The target is the addiction module toxin RelE from Clostridia.

Target sequence: MPKVKVEILTPALNDIDQIADYHLLAVGPISAEKITDKLLDSIEKFGEYPLMGTEHSDSVLQKKGYRKLVCGEYICVYRLIDDTIYVYRVVHGATDYPKLFR

Starting minibinder sequence: SLPRLTFLAKAKLFRTAVRGDKEAARQAKALLDEMERRYSGSPLVREHVSILNEVLAIAAAENYTPEGEREALRKVAEARRVYKEIQAAQ

Computed backbone of the complex, before any changes:
């Protein structure tokens, strides 16, 4: 499959920044480096494997085409639209994040 | 976009600090230069870039010290506060 474009939307960029800051301040620089590398690597792979995540169990999100990729304790919420992957949010898996998309 | 450049630059700064990765340091510098080139009309962006350049200098230093690490952490916290002000102004 040809490589697709990946666009990280501003809310998702802010999510990642807050996660990185939390890991840096609460744990340390090694943890911050690991989580940012893991999230970046996962997001970059969307260009090669746009359907590597899974569908949501929430029926509204599923019908709208949202997918999720689990990255440790975090979930990357994205969609593929017109050969572009849009990353909407990166959230902790314990949150009620589907509510943000209704 | 400024959020994208900020995230990428910080990711490269963390890698520089943790691994001593000279390529990550060069990439961080290039991203900070791009932020300045595209957005330096804002005094807050200039301050943000200036602080992150100071963090880069510490992270890329040959002799990493506990005092240097503490200073870098203070500067990252300061850069975060400035970045929030940038977001609030938009």
């Amino acid at each position: 499959m040809p490589k697709v474009k990946v666009e990280i939307l501003t809310p998702a960029l802010n999510d990642i920044d807050q996660i990185a800051d939390y890991h840096l301040l609460a744990v340390g620089p090694i943890s911050a480096e690991k989580i940012t590398d893991k999230l970046l690597d996962s997001i970059e792979k969307f260009g090669e494997y746009p359907l590597m995540g899974t569908e949501h169990s929430d029926s509204v999100l599923q019908k709208k085409g949202y997918r999720k990729l689990v990255c440790g304790e975090y979930i990357c919420v994205y969609r593929l639209i017109d050969d572009t992957i849009y990353v909407y949010r990166v959230v902790h898996g314990a949150t009620d994040y589907p509510k943000l998309f209704r | 976009s400024l959020p994208r450049l900020t995230f990428l630059a910080k990711a490269k700064l963390f890698r520089t600090a943790v691994r001593g990765d000279k390529e990550a340091a060069r990439q961080a510098k290039a991203l900070l230069d791009e932020m300045e080139r595209r957005y330096s009309g804002s005094p807050l962006v200039r301050e943000h870039v200036s602080i992150l350049n100071e963090v880069l200098a510490i992270a890329a230093a040959e002799n990493y010290t506990p005092e240097g690490e503490r200073e870098a952490l203070r500067k990252v916290a300061e850069a975060r506060r400035v970045y929030k002000e940038i977001q609030a102004a938009q």

All structures and outcomes described here are computed predictions, and none has been checked by experiment.

## Trial 1: K10L

With K10L in place, the target was predicted to be engaged worse than by the parent sequence, meaning the best design so far (here, the starting one). The mutation removed a positive charge from binder helix 1. Neither version had a reliable placement on the target, so no contact could explain the drop.

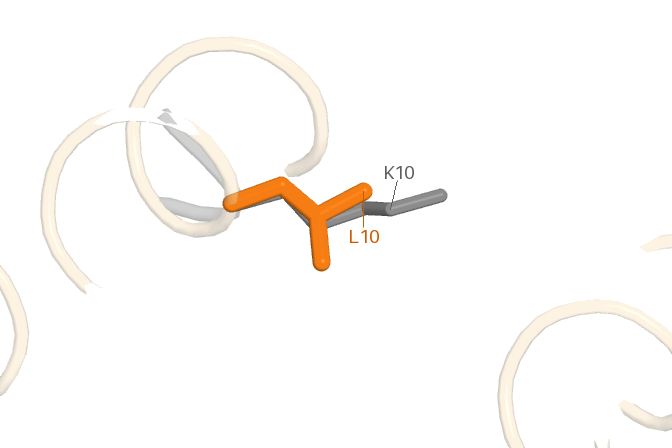
K10L, with the old binder overlaid on the new pose, the old side chain gray and the new one orange; target residues, blue elsewhere, are too distant to appear. Each close-up shows one of several predicted models, with close polar atoms joined by dashes; the text counts only contacts that most of the models share.

## Trial 2: R15N

Predicted affinity after R15N stood below that of the parent sequence. Another positive side chain on helix 1 became neutral. The result hinted that charge on this helix was useful, although the binding geometry remained uncertain.

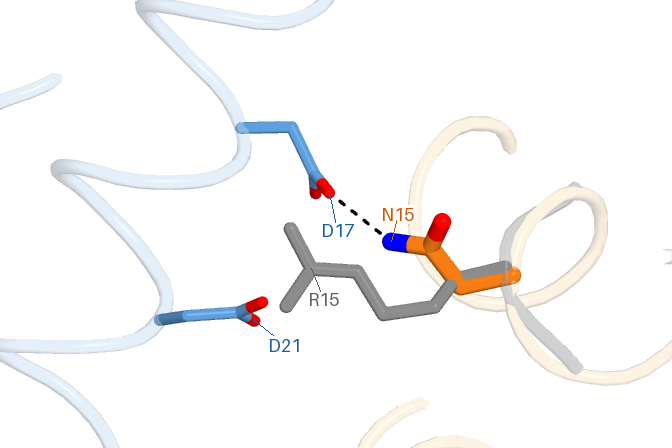
R15N, with the old binder overlaid on the new pose, beside target D17 and D21.

## Trial 3: Y83Q

Computationally, the binder carrying Y83Q bound comparably to the parent sequence. An aromatic ring on helix 4 gave way to a flexible amide, with no trustworthy pose before or after. The tyrosine stayed.

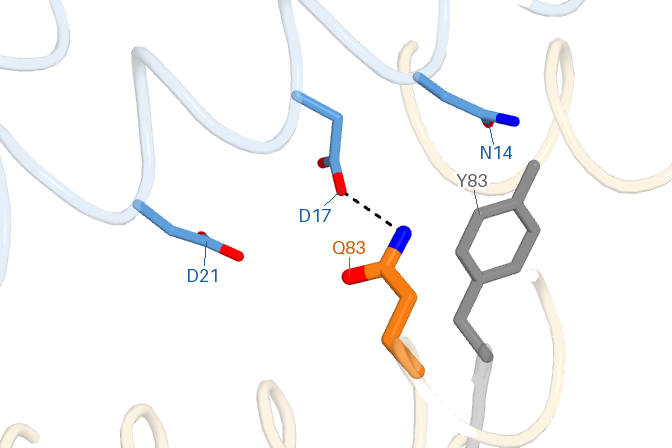
Y83Q with target N14, D17 and D21.

## Trial 4: F7D and F14L

Relative to the parent sequence, F7D with F14L seemed to disfavor complex formation in the model. Helix 1 traded two aromatic rings for an acid and a smaller hydrophobic group. The pose was still unresolved, and neither mutation could be blamed individually.

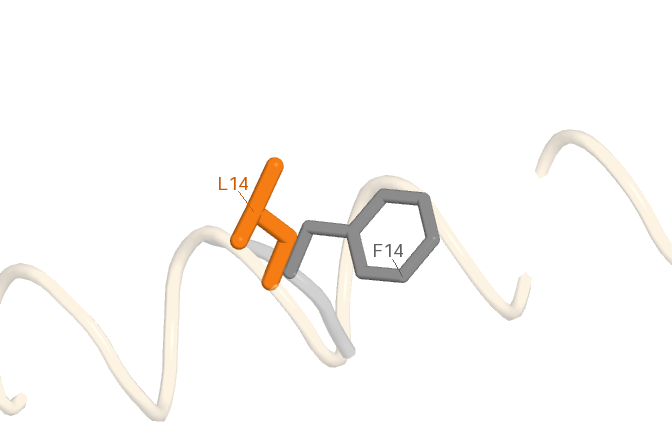
F14L, with the old binder overlaid on the new pose and no target residue in range.

## Trial 5: R80G

With R80G in place, modelled engagement of the target was poorer than for the parent sequence. Glycine tends to destabilize helices and may have loosened helix 4, but there were no dependable contacts to consult.

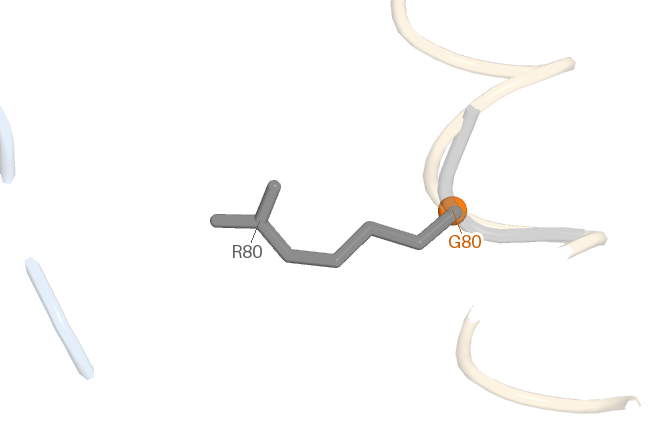
R80G, with the old binder superimposed on the new pose and no target residue near enough to draw.

## Trial 6: R80N

Computed affinity after R80N fell below that of the parent sequence. Like glycine, asparagine is uncharged and less suited to a helix than arginine. Without a settled pose, either property remained a possible cause.

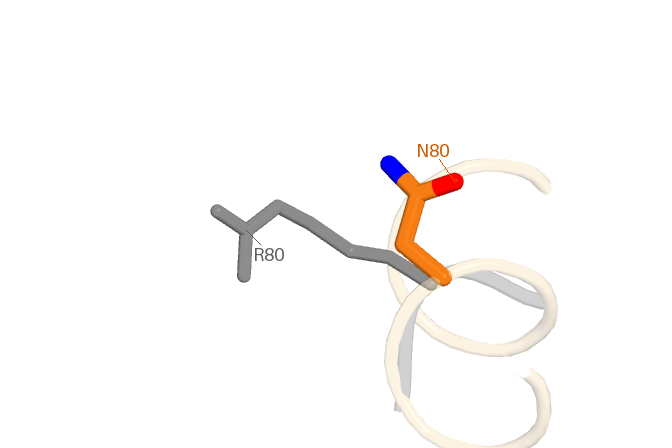
R80N, with the old binder overlaid on the new pose and no target residue nearby.

## Trial 7: F7L

Computationally, the binder carrying F7L bound far more favorably than the parent sequence. A well-defined pose emerged, with L7 on helix 1 resting against target I16 and D17. Leucine probably fitted this patch of target helix more easily than the broad phenylalanine ring while remaining hydrophobic. F7L was carried forward.

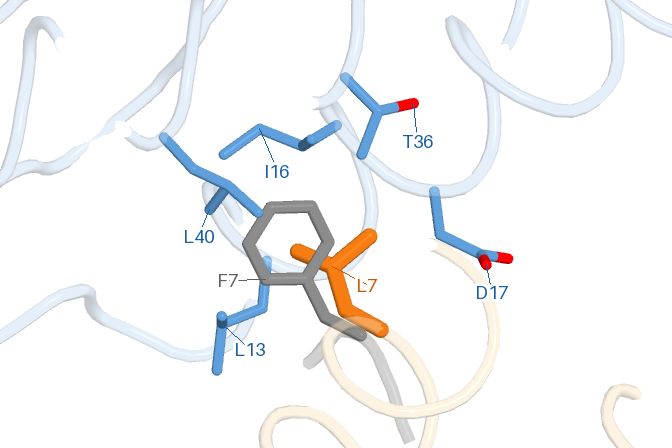
F7L with target L13, I16, D17, T36 and L40.

## Trial 8: E69I

Relative to the parent sequence, E69I was predicted to disfavor complex formation. E69 on helix 4 had leaned on target P29, whereas isoleucine made no lasting contact, perhaps because its shorter, branched side chain lacked the reach. A new hydrogen bond from binder Y83 to target N14 did not compensate.

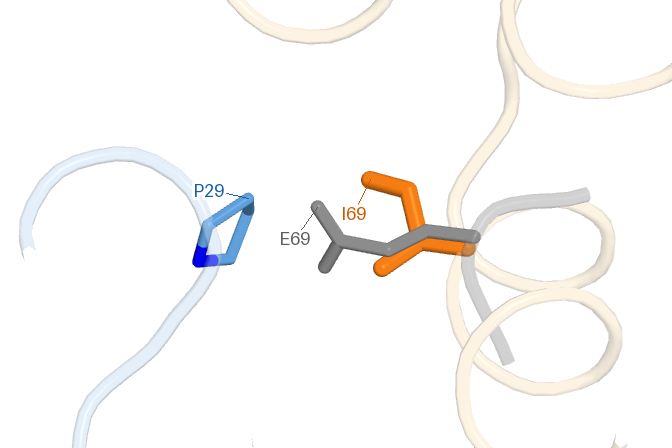
E69I with target P29.

## Trial 9: K10H and L73W

With K10H and L73W in place, the target was predicted to be engaged far worse than by the parent sequence. Binder K10 had formed salt bridges with target D17 and D21, while L73 on helix 4 had sat against target L24. The variant no longer docked convincingly. Histidine is short and mostly neutral, and tryptophan is very bulky, so either could have disrupted the fit.

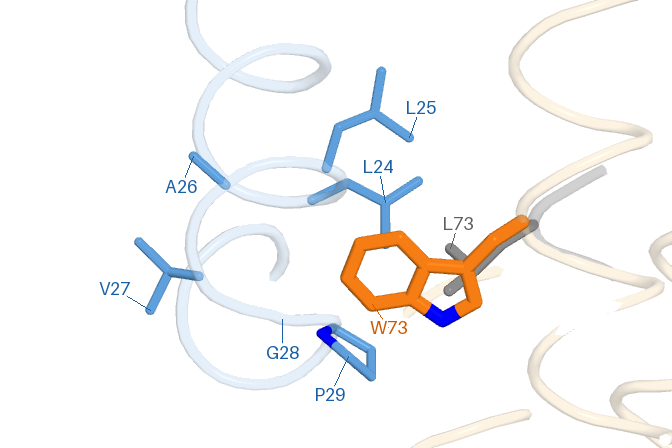
L73W with the target stretch from L24 to P29.

## Trial 10: L73V

Predicted affinity after L73V stood above that of the parent sequence. Valine preserved the hydrophobic contact with target L24. Elsewhere, binder L7 picked up target L13, and binder F14 lost target T36. The smaller side chain may have let the helices settle more comfortably, and L73V was kept.

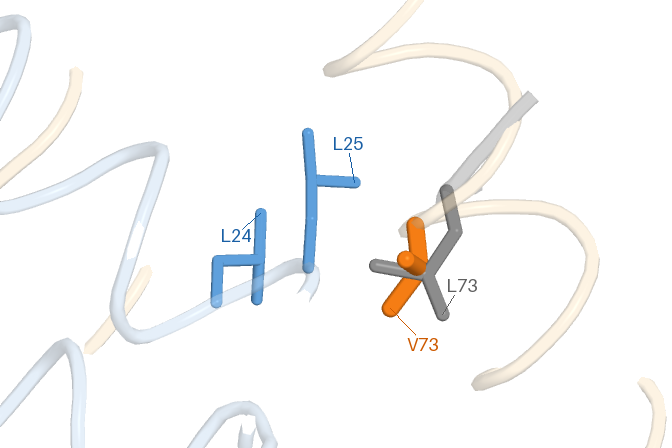
L73V with target L24 and L25.

## Trial 11: F14L and V73G

Computationally, the binder carrying F14L and V73G bound less favorably than the parent sequence. Binder F14 had spanned target A20, L24, A32 and E33, but leucine reached only A32 and E33. Glycine at 73 also let go of target L24 and merely grazed L25. Uncovering the hydrophobic L24 from both positions was a plausible cause.

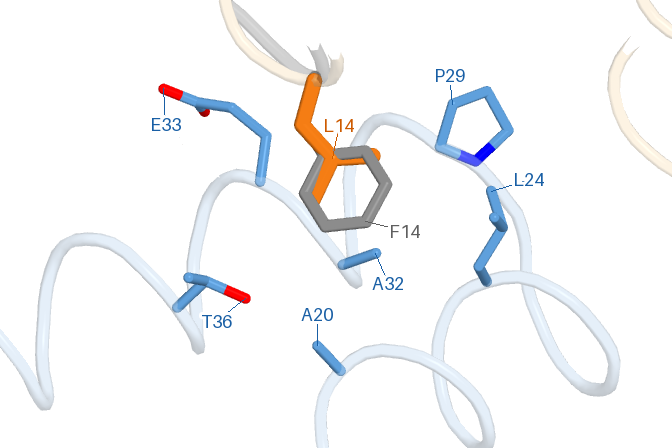
F14L with target A20, L24, P29, A32, E33 and T36.

## Trial 12: R80M

Relative to the parent sequence, R80M seemed to leave modelled complex formation unaffected. Binder R80 had packed against target D21 and formed a salt bridge with it. Methionine lay against target D17 instead, and binder R4 lost contact with target L13. The salt bridge appeared dispensable when another sizeable side chain supplied packing. R80M was not kept.

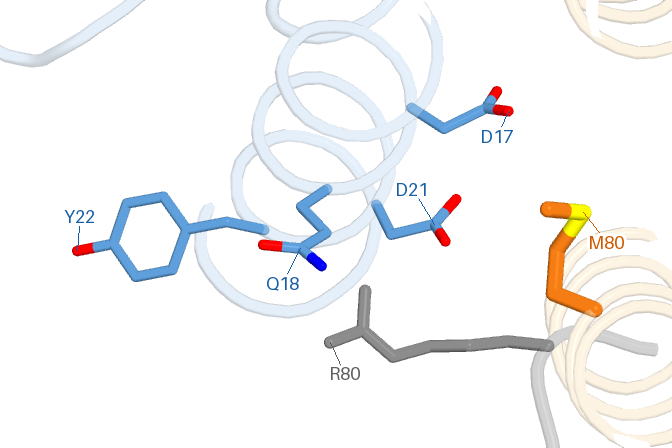
R80M with target D17, Q18, D21 and Y22.

## Trial 13: R15K and E69M

With R15K and E69M in place, the target was predicted to be engaged about as well as by the parent sequence. Lysine reproduced arginine's packing against target E33 and its salt bridge to D37. Methionine maintained the contact with target P29, and binder F14 regained target T36. This suggested that charge mattered at 15 and reach at 69. Neither mutation was retained.

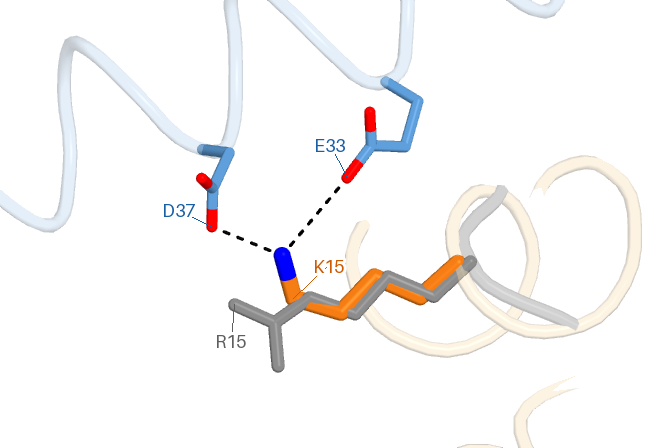
R15K with target E33 and D37.

## Trial 14: A17M and R80I

Computed affinity after A17M and R80I rose above that of the parent sequence. On helix 1, A17 had made no consistent contact, and methionine only brushed target P29. Isoleucine at 80 still packed against target D21, without the salt bridge, while binder F14 lost target A20. These contacts did not readily explain the gain, and neither mutation was tested alone. Both were carried forward.

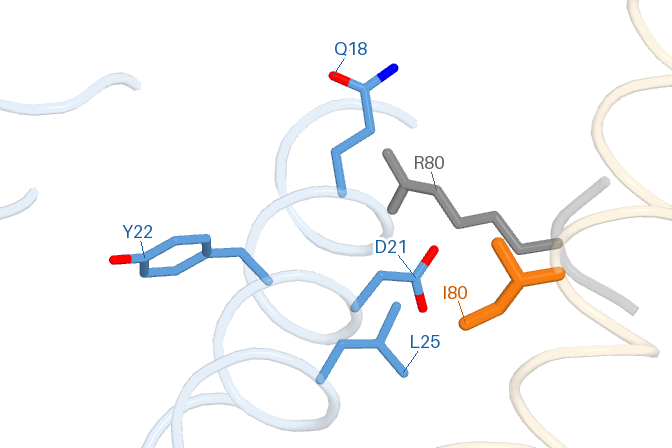
R80I with target Q18, D21, Y22 and L25.

## Trial 15: K10R and A11L

Computationally, the binder carrying K10R and A11L bound far less favorably than the parent sequence. Arginine kept the salt bridges to target D17 and D21. Next to it, A11 had only skimmed target T36 and L40, whereas leucine pressed against T36 and D37. Binder R4 and V18 lost their contacts with target L13 and E33, respectively. Extra bulk at either mutated position may have propped helix 1 away from the target.

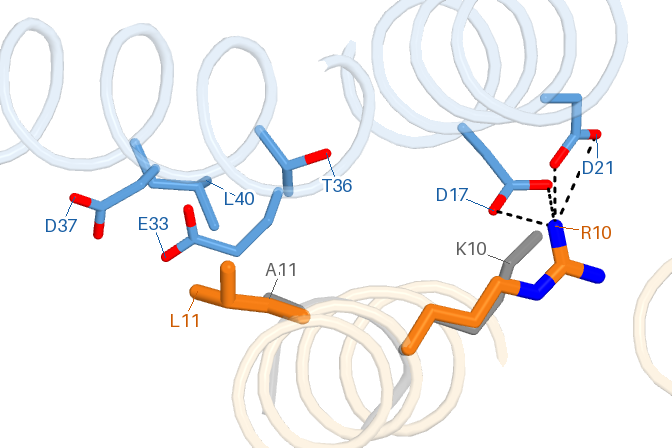
K10R and A11L with target D17, D21, E33, T36, D37 and L40.

## Trial 16: F14H and I80K

Relative to the parent sequence, F14H with I80K was predicted to disfavor complex formation. Histidine met target L24, A32 and E33, as phenylalanine had, and lysine restored a salt bridge to target D21. Binder A77 gained packing against target L25 and binder Y83 hydrogen bonded to target N14, while binder R4 lost target L13. Placing a polar ring on a largely hydrophobic patch may have outweighed the additions, though the lysine could also have contributed.

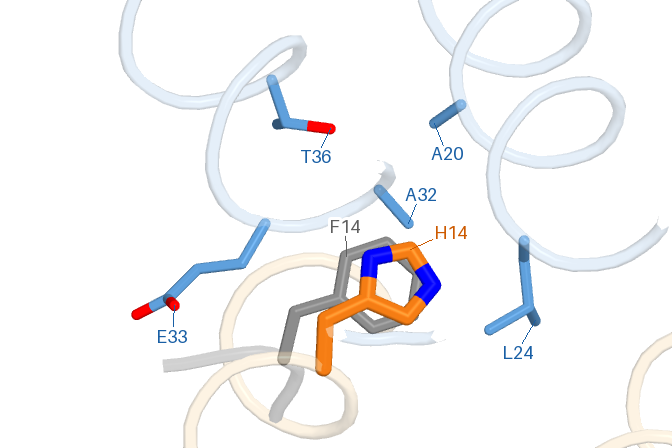
F14H with target A20, L24, A32, E33 and T36.

## Trial 17: K10E and E69R

With K10E and E69R in place, modelled engagement was far worse than for the parent sequence. Glutamate put a negative charge beside target D17 and D21, where lysine had formed salt bridges. Arginine at 69 reduced the packing against target P29 to a glancing touch of P29 and I30, and binder Q87 lost its hydrogen bond to target N14. Repulsion was a likely contributor, although the mutations were not separated.

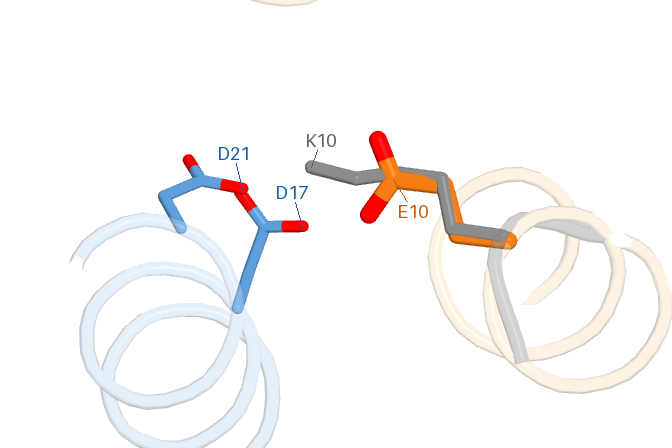
K10E with target D17 and D21.

## Trial 18: F14L

Predicted affinity after F14L stood about level with that of the parent sequence. Leucine held on to target A32 and E33 but lost L24, apparently at little cost. That pointed toward V73G, alone or in combination, as the problem in trial 11, although the parent sequence had since changed. F14 stayed.

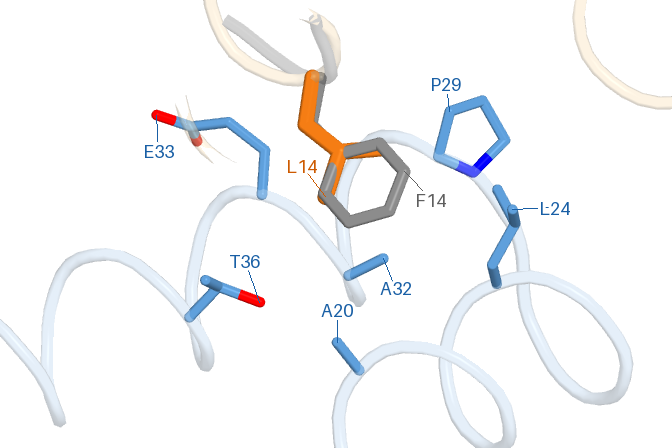
F14L with target A20, L24, P29, A32, E33 and T36.

## What RelE wants from a binder

The best design came from trial 14 and carried F7L, A17M, L73V and R80I. It had a confidently modelled interface and was predicted to bind far better than the start.

Final sequence: SLPRLTLLAKAKLFRTMVRGDKEAARQAKALLDEMERRYSGSPLVREHVSILNEVLAIAAAENYTPEGEREAVRKVAEAIRVYKEIQAAQ

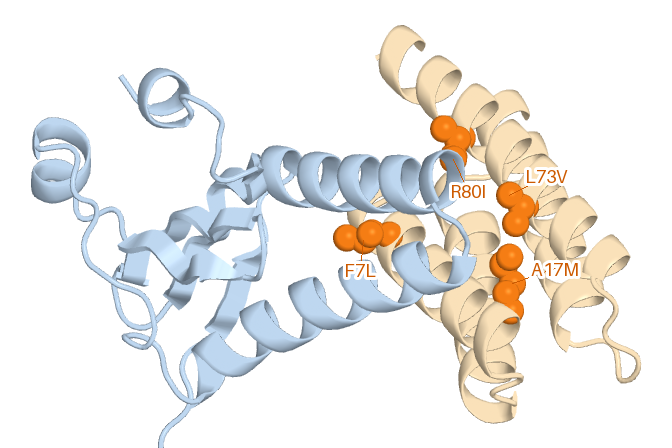
The final complex, with the target pale blue, the binder pale orange and side chains that differ from the start as orange spheres.

The predictions favored a binder whose helix 1 combined hydrophobic packing with positive charge. Leucine at 7, against target L13, I16 and D17, gave the clearest gain from a single mutation. Position 14 accepted phenylalanine or leucine against target A32 and E33. Lysine at 10 paired with target D17 and D21, arginine or lysine at 15 with D37, and arginine at 19 with E33 and D37. Binder P3 and R4 covered target L13, and binder V18 met target P29, I30 and E33, though these positions, like 19, were never varied.

On helix 4, the predictions favored a compact valine at 73 against target L24 and P29, and a side chain at 69 able to reach P29, such as glutamate or methionine. Position 80 could be hydrophobic despite facing target D21, with isoleucine doing best in combination with A17M. Binder V76 added packing against target L24, and binder Q87 hydrogen bonded to target N14.

The predictions disfavored phenylalanine at 7, leucine at 10, asparagine at 15, isoleucine at 69, and glycine or asparagine at 80. Paired mutations gave less certain warnings against any other replacement of K10, especially an acidic one, and against bulk at 11, a polar ring at 14, and glycine or tryptophan at 73.